# Fitting a nanobody to a cold shock domain

How do you cover a row of exposed aromatic rings when they are surrounded by charge? This site, on a cold shock domain-containing protein from the Terrabacteria group, has phenylalanine, tyrosine and histidine on its strands, with arginines and glutamates around them.

Target sequence: MARGKIKRIFAERGYGFIRLEDNSEVFFHRSSVKDTAFESLAEGQEVEVQVQSAARGPRASEVKPVQEQSRT

Starting nanobody: QVQLQESGGGLVQAGGSLRLSCAASGSTSSIDYSGWYRQAPGKEREFVAGIDSDGKTDYADSVKGRFTISRDNAKNTVYLQMNSLKPEDTAVYYCAVAKISYSGRTGYYSGIHDYWGQGTQVTVSS

The two are predicted to dock like this:
């Protein structure tokens, strides 16, 4: 899982983009959102992302909110 | 660049079924996402179903278990099978596709190009 921030959400269309820590960007579709509803995601929110390689560029296969409970 | 034509709408009794088709023409070789949306009179347009380039699907909660999106890549056509129709499904149904561009070596997002059809009326009578 990679860490990133939601760069852009196109709520009406059901997709968005995430900026990863390595400065790359990945597309995500609402079907890949886990542990929360797509409608609850916000631009700037930190997320964990499972990235898959694809012929047309990297895609998010799983997107879920970062849980701050395990910091120490 | 991409033209979309919806078909298959009409009048149907509650409990019935319809299959909508969305035929794409033009520059169709790199469509990243396809979806169905609907707008009832006096309401905002809402998401119904979507399918991405890997074949992953998603549905609005109001249609899960009743509607199925599918794709025939050889025909550049996306379908919406609508079963167990209810009067509240009455709306104009729109097909839409998106093409997503990346730039540079790291896959930076550079643009989205959205294309919409003209819509097809679905009316479900009680």
């Amino acid at each position: 899982m990679a860490r990133g921030k939601i760069k852009r959400i196109f709520a009406e269309r059901g997709y968005g983009f995430i900026r990863l820590e390595d400065n790359s960007e990945v597309f995500f579709h609402r079907s890949s959102v886990k542990d929360t509803a797509f409608e609850s995601l916000a631009e700037g929110q930190e997320v964990e992302v499972q990235v898959q390689s694809a012929a047309r560029g990297p895609r998010a296969s799983e997107v879920k909110p970062v849980q701050e409970q395990s910091r120490t | 660049q991409v033209q979309l034509q919806e078909s298959g709408g009409g009048l149907v009794q509650a409990g019935g079924s319809l299959r909508l088709s969305c035929a794409a023409s033009g520059s169709t070789s790199s469509i990243d996402y396809s979806g169905w949306y609907r707008q009832a009179p006096g309401k905002e347009r809402e998401f119904v179903a979507g399918i991405d380039s890997d074949g992953k699907t998603d549905y609005a909660d109001s249609v899960k278990g009743r509607f199925t999106i599918s794709r025939d890549n050889a025909k550049n056509t996306v379908y919406l099978q609508m079963n167990s129709l209810k009067p509240e499904d009455t709306a104009v149904y729109y097909c839409a596709v998106a093409k997503i561009s990346y730039s540079g070596r790291t896959g930076y997002y550079s643009g989205i190009h959205d294309y919409w059809g003209q819509g097809t009326q679905v009316t479900v009578s009680s």

All structures and outcomes here are computational estimates, not measurements. Numbering is sequential along each chain, without an antibody scheme. Each round mutates the baseline, meaning the best nanobody so far.

## Round 1

If Lys56→Ile and Ile112→Gln are made, binding is likely to be poorer, so the baseline stays. Lys56 in CDR2 hydrogen-bonds to target Ser32 and the Ser61 backbone, which isoleucine's side chain cannot do. Ile112 in CDR3 rests on target Phe10, Tyr15 and Phe17. The variant has no reliable pose to separate the effects.

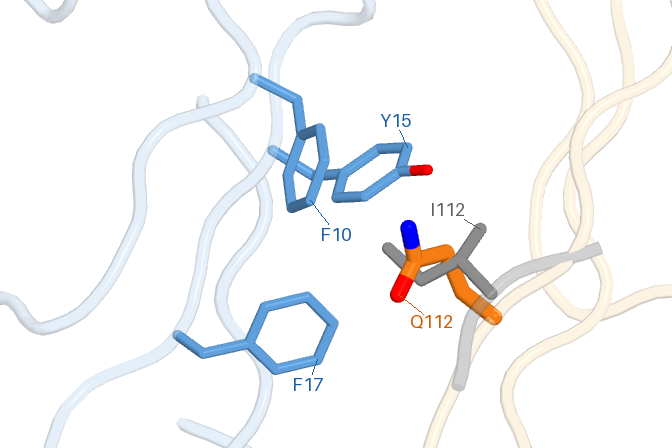
Ile112→Gln beside target Phe10, Tyr15 and Phe17, with the old side chain gray, the new one orange and target residues blue. These views use one predicted model apiece and draw its polar contacts as dashes; a bond that most other predictions lack is treated as absent in the text.

## Round 2

According to the prediction, the Tyr108→Ile, Tyr109→Phe variant binds about as well as the baseline, which is kept. Both CDR3 tyrosines lie against target Glu25, and Tyr109 also meets Phe17. Their hydroxyls may matter little here, though the variant's placement is uncertain.

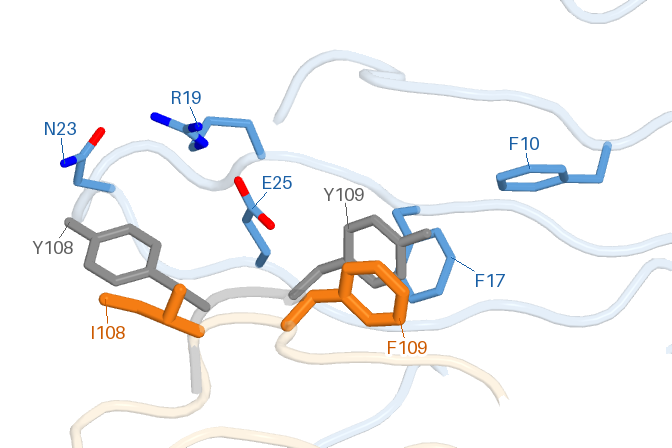
Tyr108→Ile and Tyr109→Phe near target Phe17, Arg19 and Glu25.

## Round 3

With Ile100→Leu and Tyr108→Arg, the binder is predicted to hold the target more firmly, and both carry forward. Leu100 in CDR3 still contacts target Phe27 but lacks the backbone hydrogen bond to Arg56. Arg108 stays against target Glu25 and adds a hydrogen bond to the Asn23 backbone, despite the like charge of Arg19 nearby.

Elsewhere, binder Tyr102 gains contact with target Pro58, binder Tyr109 with target Gly57, and binder Gly107 pairs backbone to backbone with target Glu25. A better-seated loop may explain the gain.

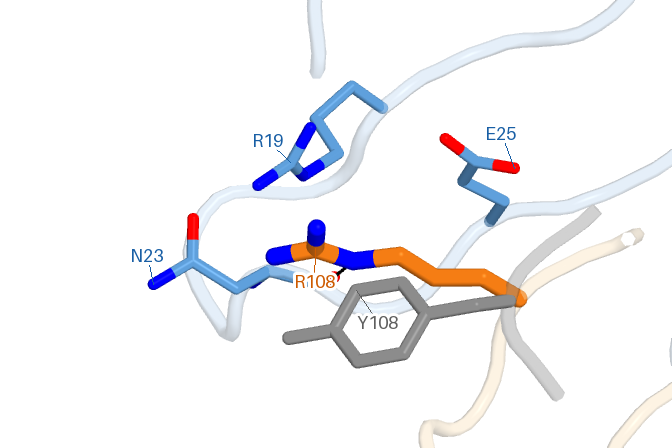
Tyr108→Arg among target Arg19, Asn23 and Glu25.

## Round 4

The pair Asp32→Ile and Asp114→Gln is likely a setback and is dropped. Asp32 in CDR1 forms salt bridges with target Arg56 and Arg59. Asp114 in CDR3 forms one with target Arg13 and hydrogen-bonds to Tyr15. No dependable pose emerges, but removing negative charge opposite arginines is a plausible cost.

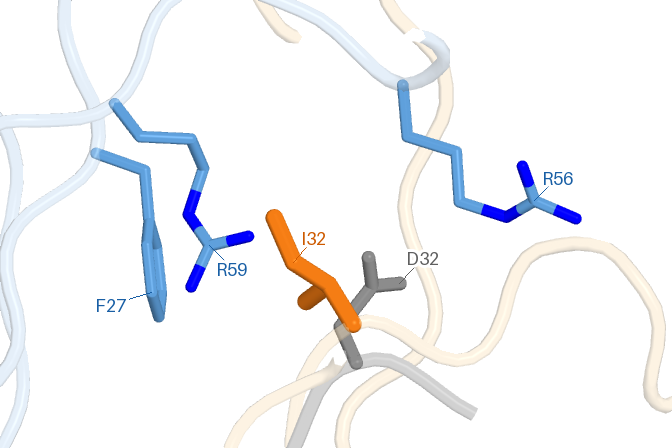
Asp32→Ile near target Phe27, Arg56 and Arg59.

## Round 5

If Lys56→Gly and Ile112→Gln are made, binding is likely to be comparable, and neither is adopted. Glycine gives up lysine's contacts with target Ser31 and Ser61 and only grazes His29. Gln112 keeps target Phe10 and Tyr15 but loses Phe17. Since glutamine is tolerated here, it probably does not explain round 1 alone.

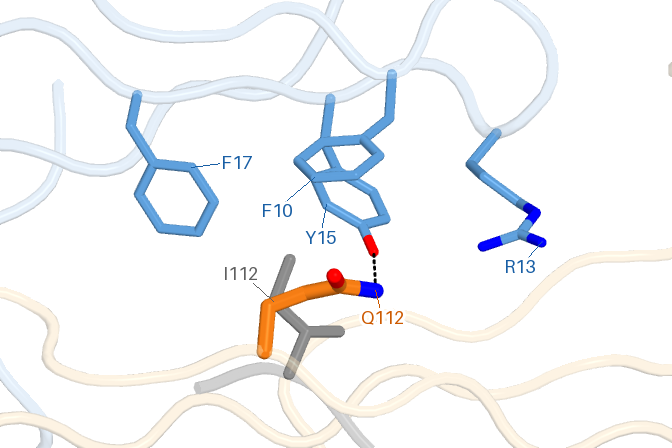
Ile112→Gln beside target Phe10, Arg13, Tyr15 and Phe17.

## Round 6

The prediction has the Tyr33→Glu, Ala98→Thr variant binding much like the baseline, which stays. Tyr33 in CDR1 touches target Tyr15 and His29, hydrogen-bonding to the latter, while glutamate only leans on His29. In CDR3, Thr98 meets target Tyr15 as alanine does. The ring at 33 seems dispensable in this pairing.

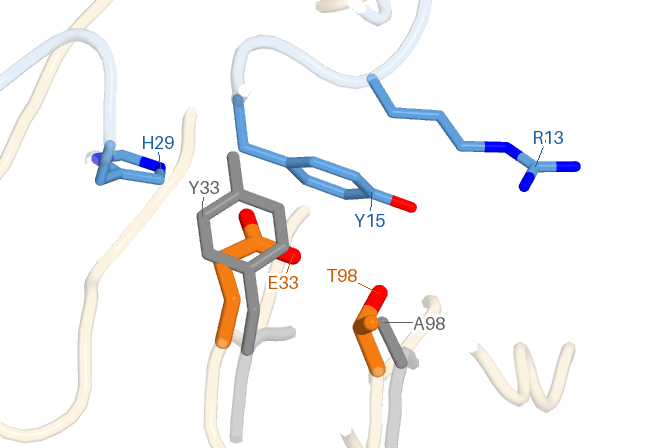
Tyr33→Glu and Ala98→Thr near target Arg13, Tyr15 and His29.

## Round 7

With Tyr33→Trp and Tyr109→Phe, the modelled binder holds on about as firmly, so nothing changes. Tryptophan reproduces the contacts with target Tyr15 and His29, hydrogen bond included. Phe109 loses hydrogen bonds to target Pro58 and Arg59 but still nestles among Phe17, Glu25, Val26, Phe27, Gly57 and Pro58. The ring probably matters more than the hydroxyl.

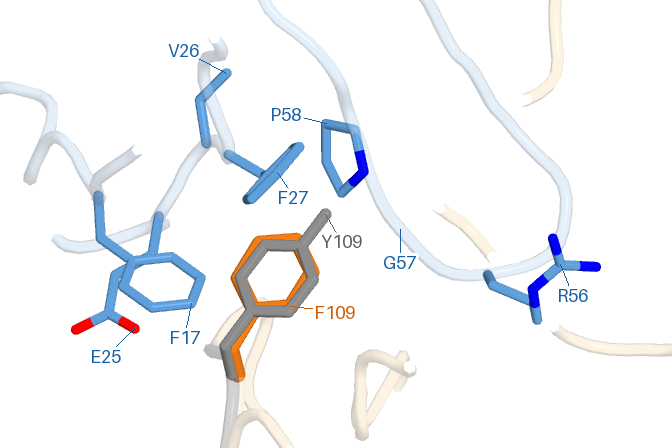
Tyr109→Phe among target Phe17, Glu25, Phe27 and Pro58.

## Round 8

Combining Tyr33→Ser, Ala98→Leu and Ile112→Gln is likely a major setback, and the baseline stands. All three original residues touch target Tyr15, so changing their sizes and polarity together may disrupt the fit around that ring. Without a trustworthy pose, this remains a guess.

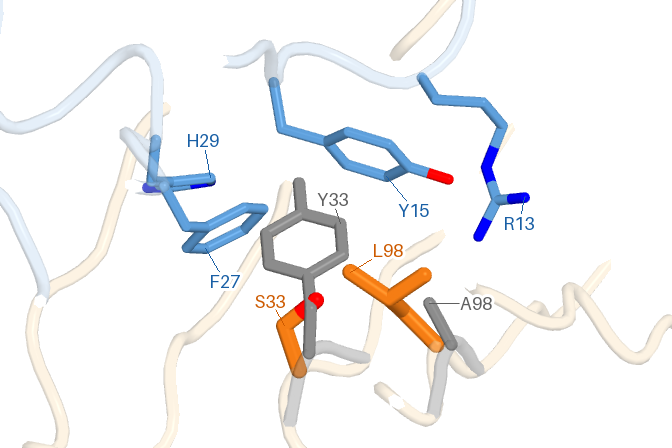
Tyr33→Ser and Ala98→Leu near target Tyr15, Phe27 and His29, with the variant laid onto the baseline's pose.

## Round 9

If Tyr109→Lys and Ile112→Leu are made, binding is likely to be poorer, so both are discarded. Lysine puts a flexible cation where a ring lies against target Phe17 and Phe27, close to Arg59. That looks harsher than swapping isomers beside target Phe10, but neither change is isolated and the pose is unresolved.

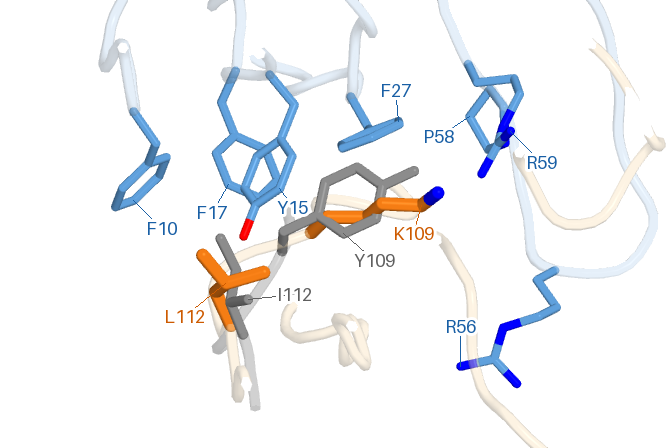
Tyr109→Lys and Ile112→Leu near target Phe10, Phe17, Phe27 and Arg59.

## Round 10

According to the prediction, the Gly50→Tyr, Ala96→Tyr variant binds about like the baseline, which is retained. Both original residues hardly reach the target. Tyr50 in CDR2 now presses on target His29, and Tyr96 in CDR3 hydrogen-bonds to target Arg13 and Tyr15.

However, binder Lys56 and Asp114 lose their hydrogen bonds to target Ser61 and Tyr15 respectively, and binder Asp58 stops packing against target Arg30. Gains and losses appear to cancel.

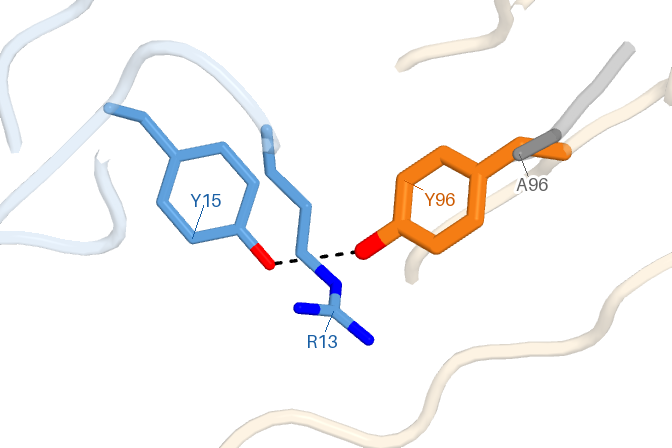
Ala96→Tyr beside target Arg13 and Tyr15.

## Round 11

With Ala98→Leu, Gly107→Lys and Ile112→Gln, the predicted grip is firmer, and this becomes the baseline. Leu98 reaches target Phe27 as well as Tyr15. Lys107 in CDR3 adds contact with target Ser24 and preserves the backbone pairing with Glu25. Gln112 retains only target Phe10, and binder Tyr33 loses contact with target Tyr15.

The added packing may outweigh these losses. Two of these mutations also appear in round 8, so context clearly matters.

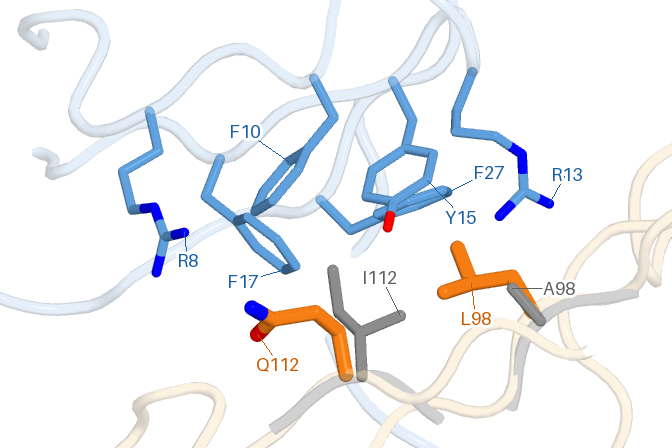
Ala98→Leu and Ile112→Gln near target Phe10, Tyr15, Phe17 and Phe27.

## Round 12

The set Thr28→Ile, Tyr33→Ser and Lys56→Gly is likely a large setback and is not kept. Thr28 in CDR1 has no persistent target contact, but Tyr33 hydrogen-bonds to target His29, and Lys56 to target Ser32 and Ser61. Trimming both may loosen this side of the interface, although the variant cannot be placed reliably.

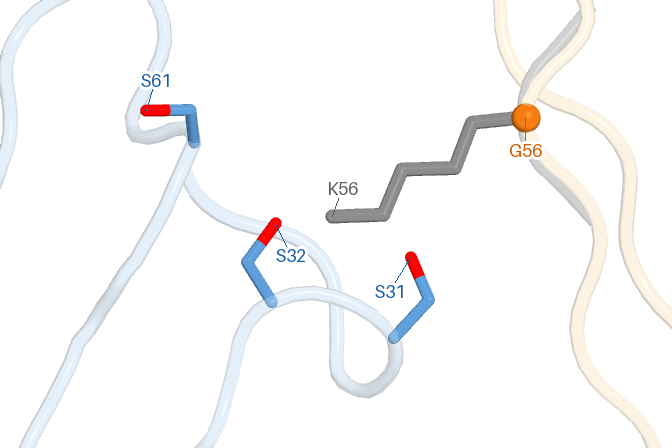
Lys56→Gly near target Ser31, Ser32 and Ser61, with the variant laid onto the baseline's pose.

## Round 13

If Tyr33→Ser and Ser103→Asp are made, binding is likely to be better, and both carry forward. Ser33 gives up the hydrogen bond to target His29 and merely brushes it and Arg13. Position 103 in CDR3 makes no lasting contact before or after.

Contacts do not explain this result. Extra negative charge might suit the arginine-rich site, and rounds 8 and 12 caution against crediting serine alone.

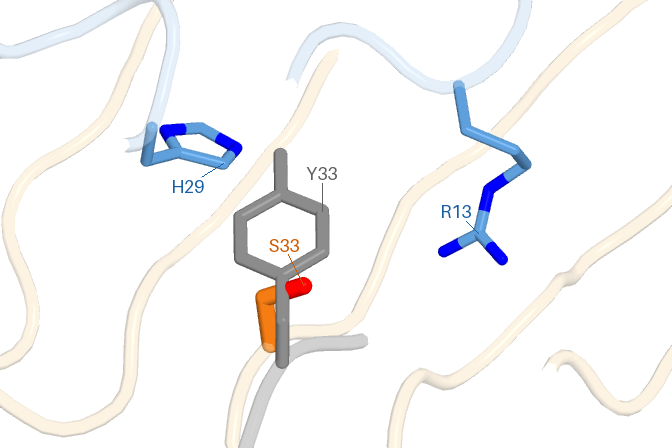
Tyr33→Ser near target Arg13 and His29.

## Round 14

The Ser33→Arg, Tyr102→Val variant is predicted to bind far worse than the baseline, which stays. Arginine brings positive charge near target Arg13, while valine removes a CDR3 ring lying along target Arg56, Gly57 and Pro58. Either could hurt, and there is no credible pose to decide between them.

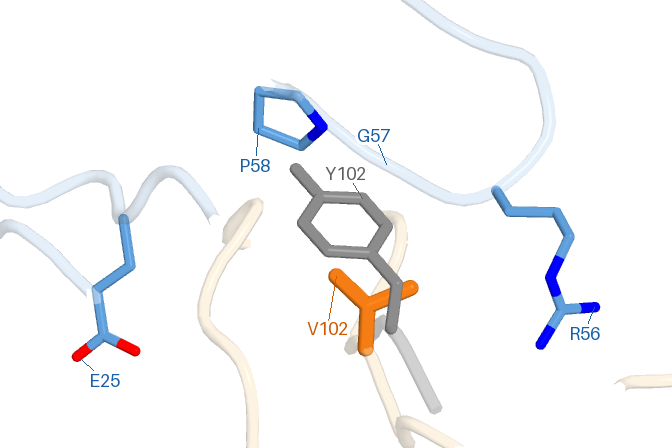
Tyr102→Val beside target Arg56, Gly57 and Pro58.

## Round 15

With Leu100→Ile and Asp114→Leu, the computed hold is much weaker, so both are dropped. Leu100 sits on target Phe17 and Phe27, where isoleucine's earlier branch may fit less well. Leucine at 114 cannot supply the salt bridge to target Arg13 or the hydrogen bond to Tyr15. The binding geometry is uncertain, but the result echoes round 4.

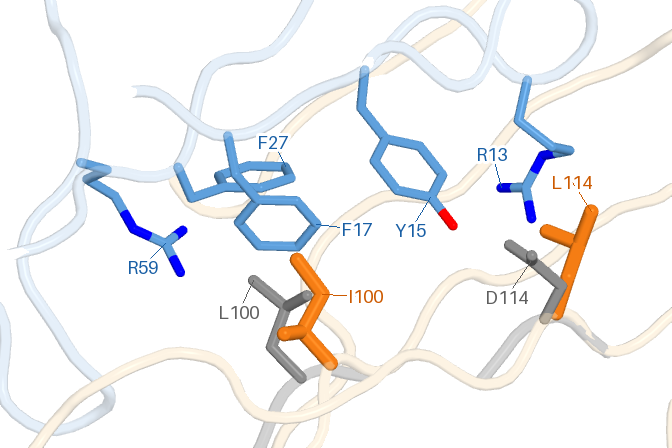
Leu100→Ile and Asp114→Leu near target Arg13, Tyr15, Phe17 and Phe27, with the variant laid onto the baseline's pose.

## Round 16

Pairing Leu100→Ile with Tyr102→Thr is likely a severe setback, leaving the baseline unchanged. This alters the packing on target Phe17 and Phe27 and again removes the ring against target Arg56 to Pro58. Both residues may help seat CDR3, but neither is tested alone and no convincing pose is found.

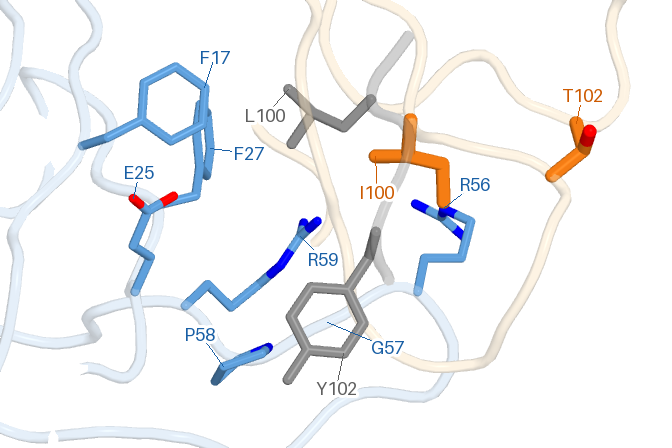
Leu100→Ile and Tyr102→Thr near target Phe17, Phe27, Arg56 and Pro58, with the variant laid onto the baseline's pose.

## Round 17

If Thr28→Ile and Ile51→Ser are made, binding is likely to be better, and both are adopted. Neither original residue contacts the target steadily. Ile28 still does not, and Ser51 in CDR2 only skims target His29. Binder Tyr109 gains a hydrogen bond to target Arg59, so the effect may be indirect, through loop positioning.

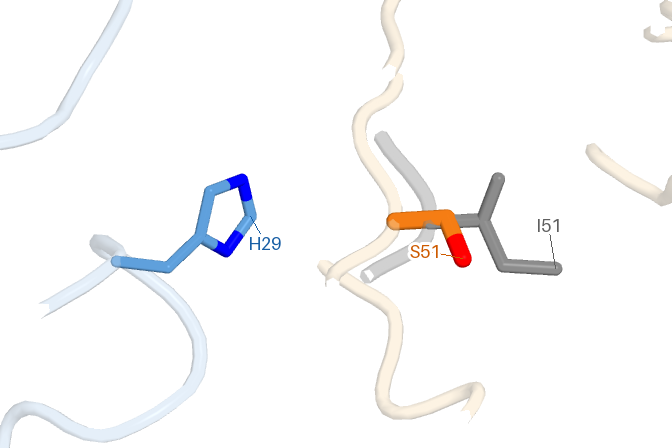
Ile51→Ser near target His29.

## What this target wants

The best design overall comes from round 17 and combines the mutations of rounds 3, 11, 13 and 17. It has a confidently modelled interface and is predicted to bind far better than the start.

Final sequence: QVQLQESGGGLVQAGGSLRLSCAASGSISSIDSSGWYRQAPGKEREFVAGSDSDGKTDYADSVKGRFTISRDNAKNTVYLQMNSLKPEDTAVYYCAVLKLSYDGRTKRYSGQHDYWGQGTQVTVSS

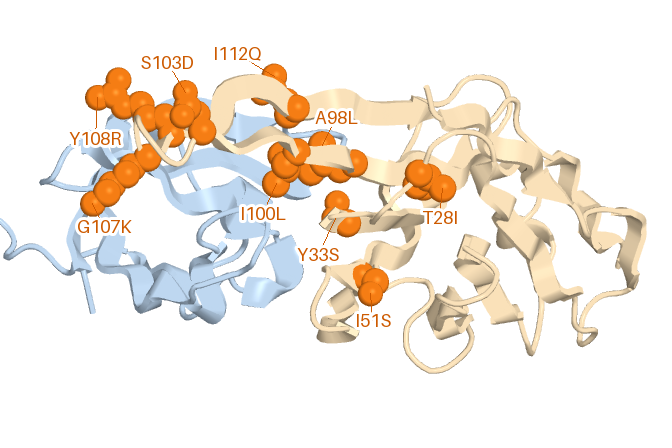
The final complex, with the target pale blue, the binder pale orange and side chains that differ from the start as orange spheres.

The predictions favor nonpolar cover for the target's aromatic strands: binder Leu98 and Leu100 over target Tyr15, Phe17 and Phe27, plus rings at binder positions 102 and 109 along the target's Arg56–Pro58 loop. Position 112 can take glutamine. Binder Lys107 and Arg108 line the target's Asn23–Glu25 edge, using backbone hydrogen bonds as well as packing.

Around that core, the models favor complementary charges. Binder Asp32 pairs with target Arg56 and Arg59, binder Asp58 with target Arg30, and binder Asp114 with target Arg13. In the framework, Arg45 pairs with target Glu12, and Tyr37, Phe47 and Trp116 lie against target arginines, though none of these framework residues is varied.

The predictions argue against neutralizing Asp32 or Asp114, removing the rings at 102 or 109, returning to isoleucine at 100, or shrinking 33 and 56 together. Every mutation is tested alongside others, so these preferences are inferences from combinations.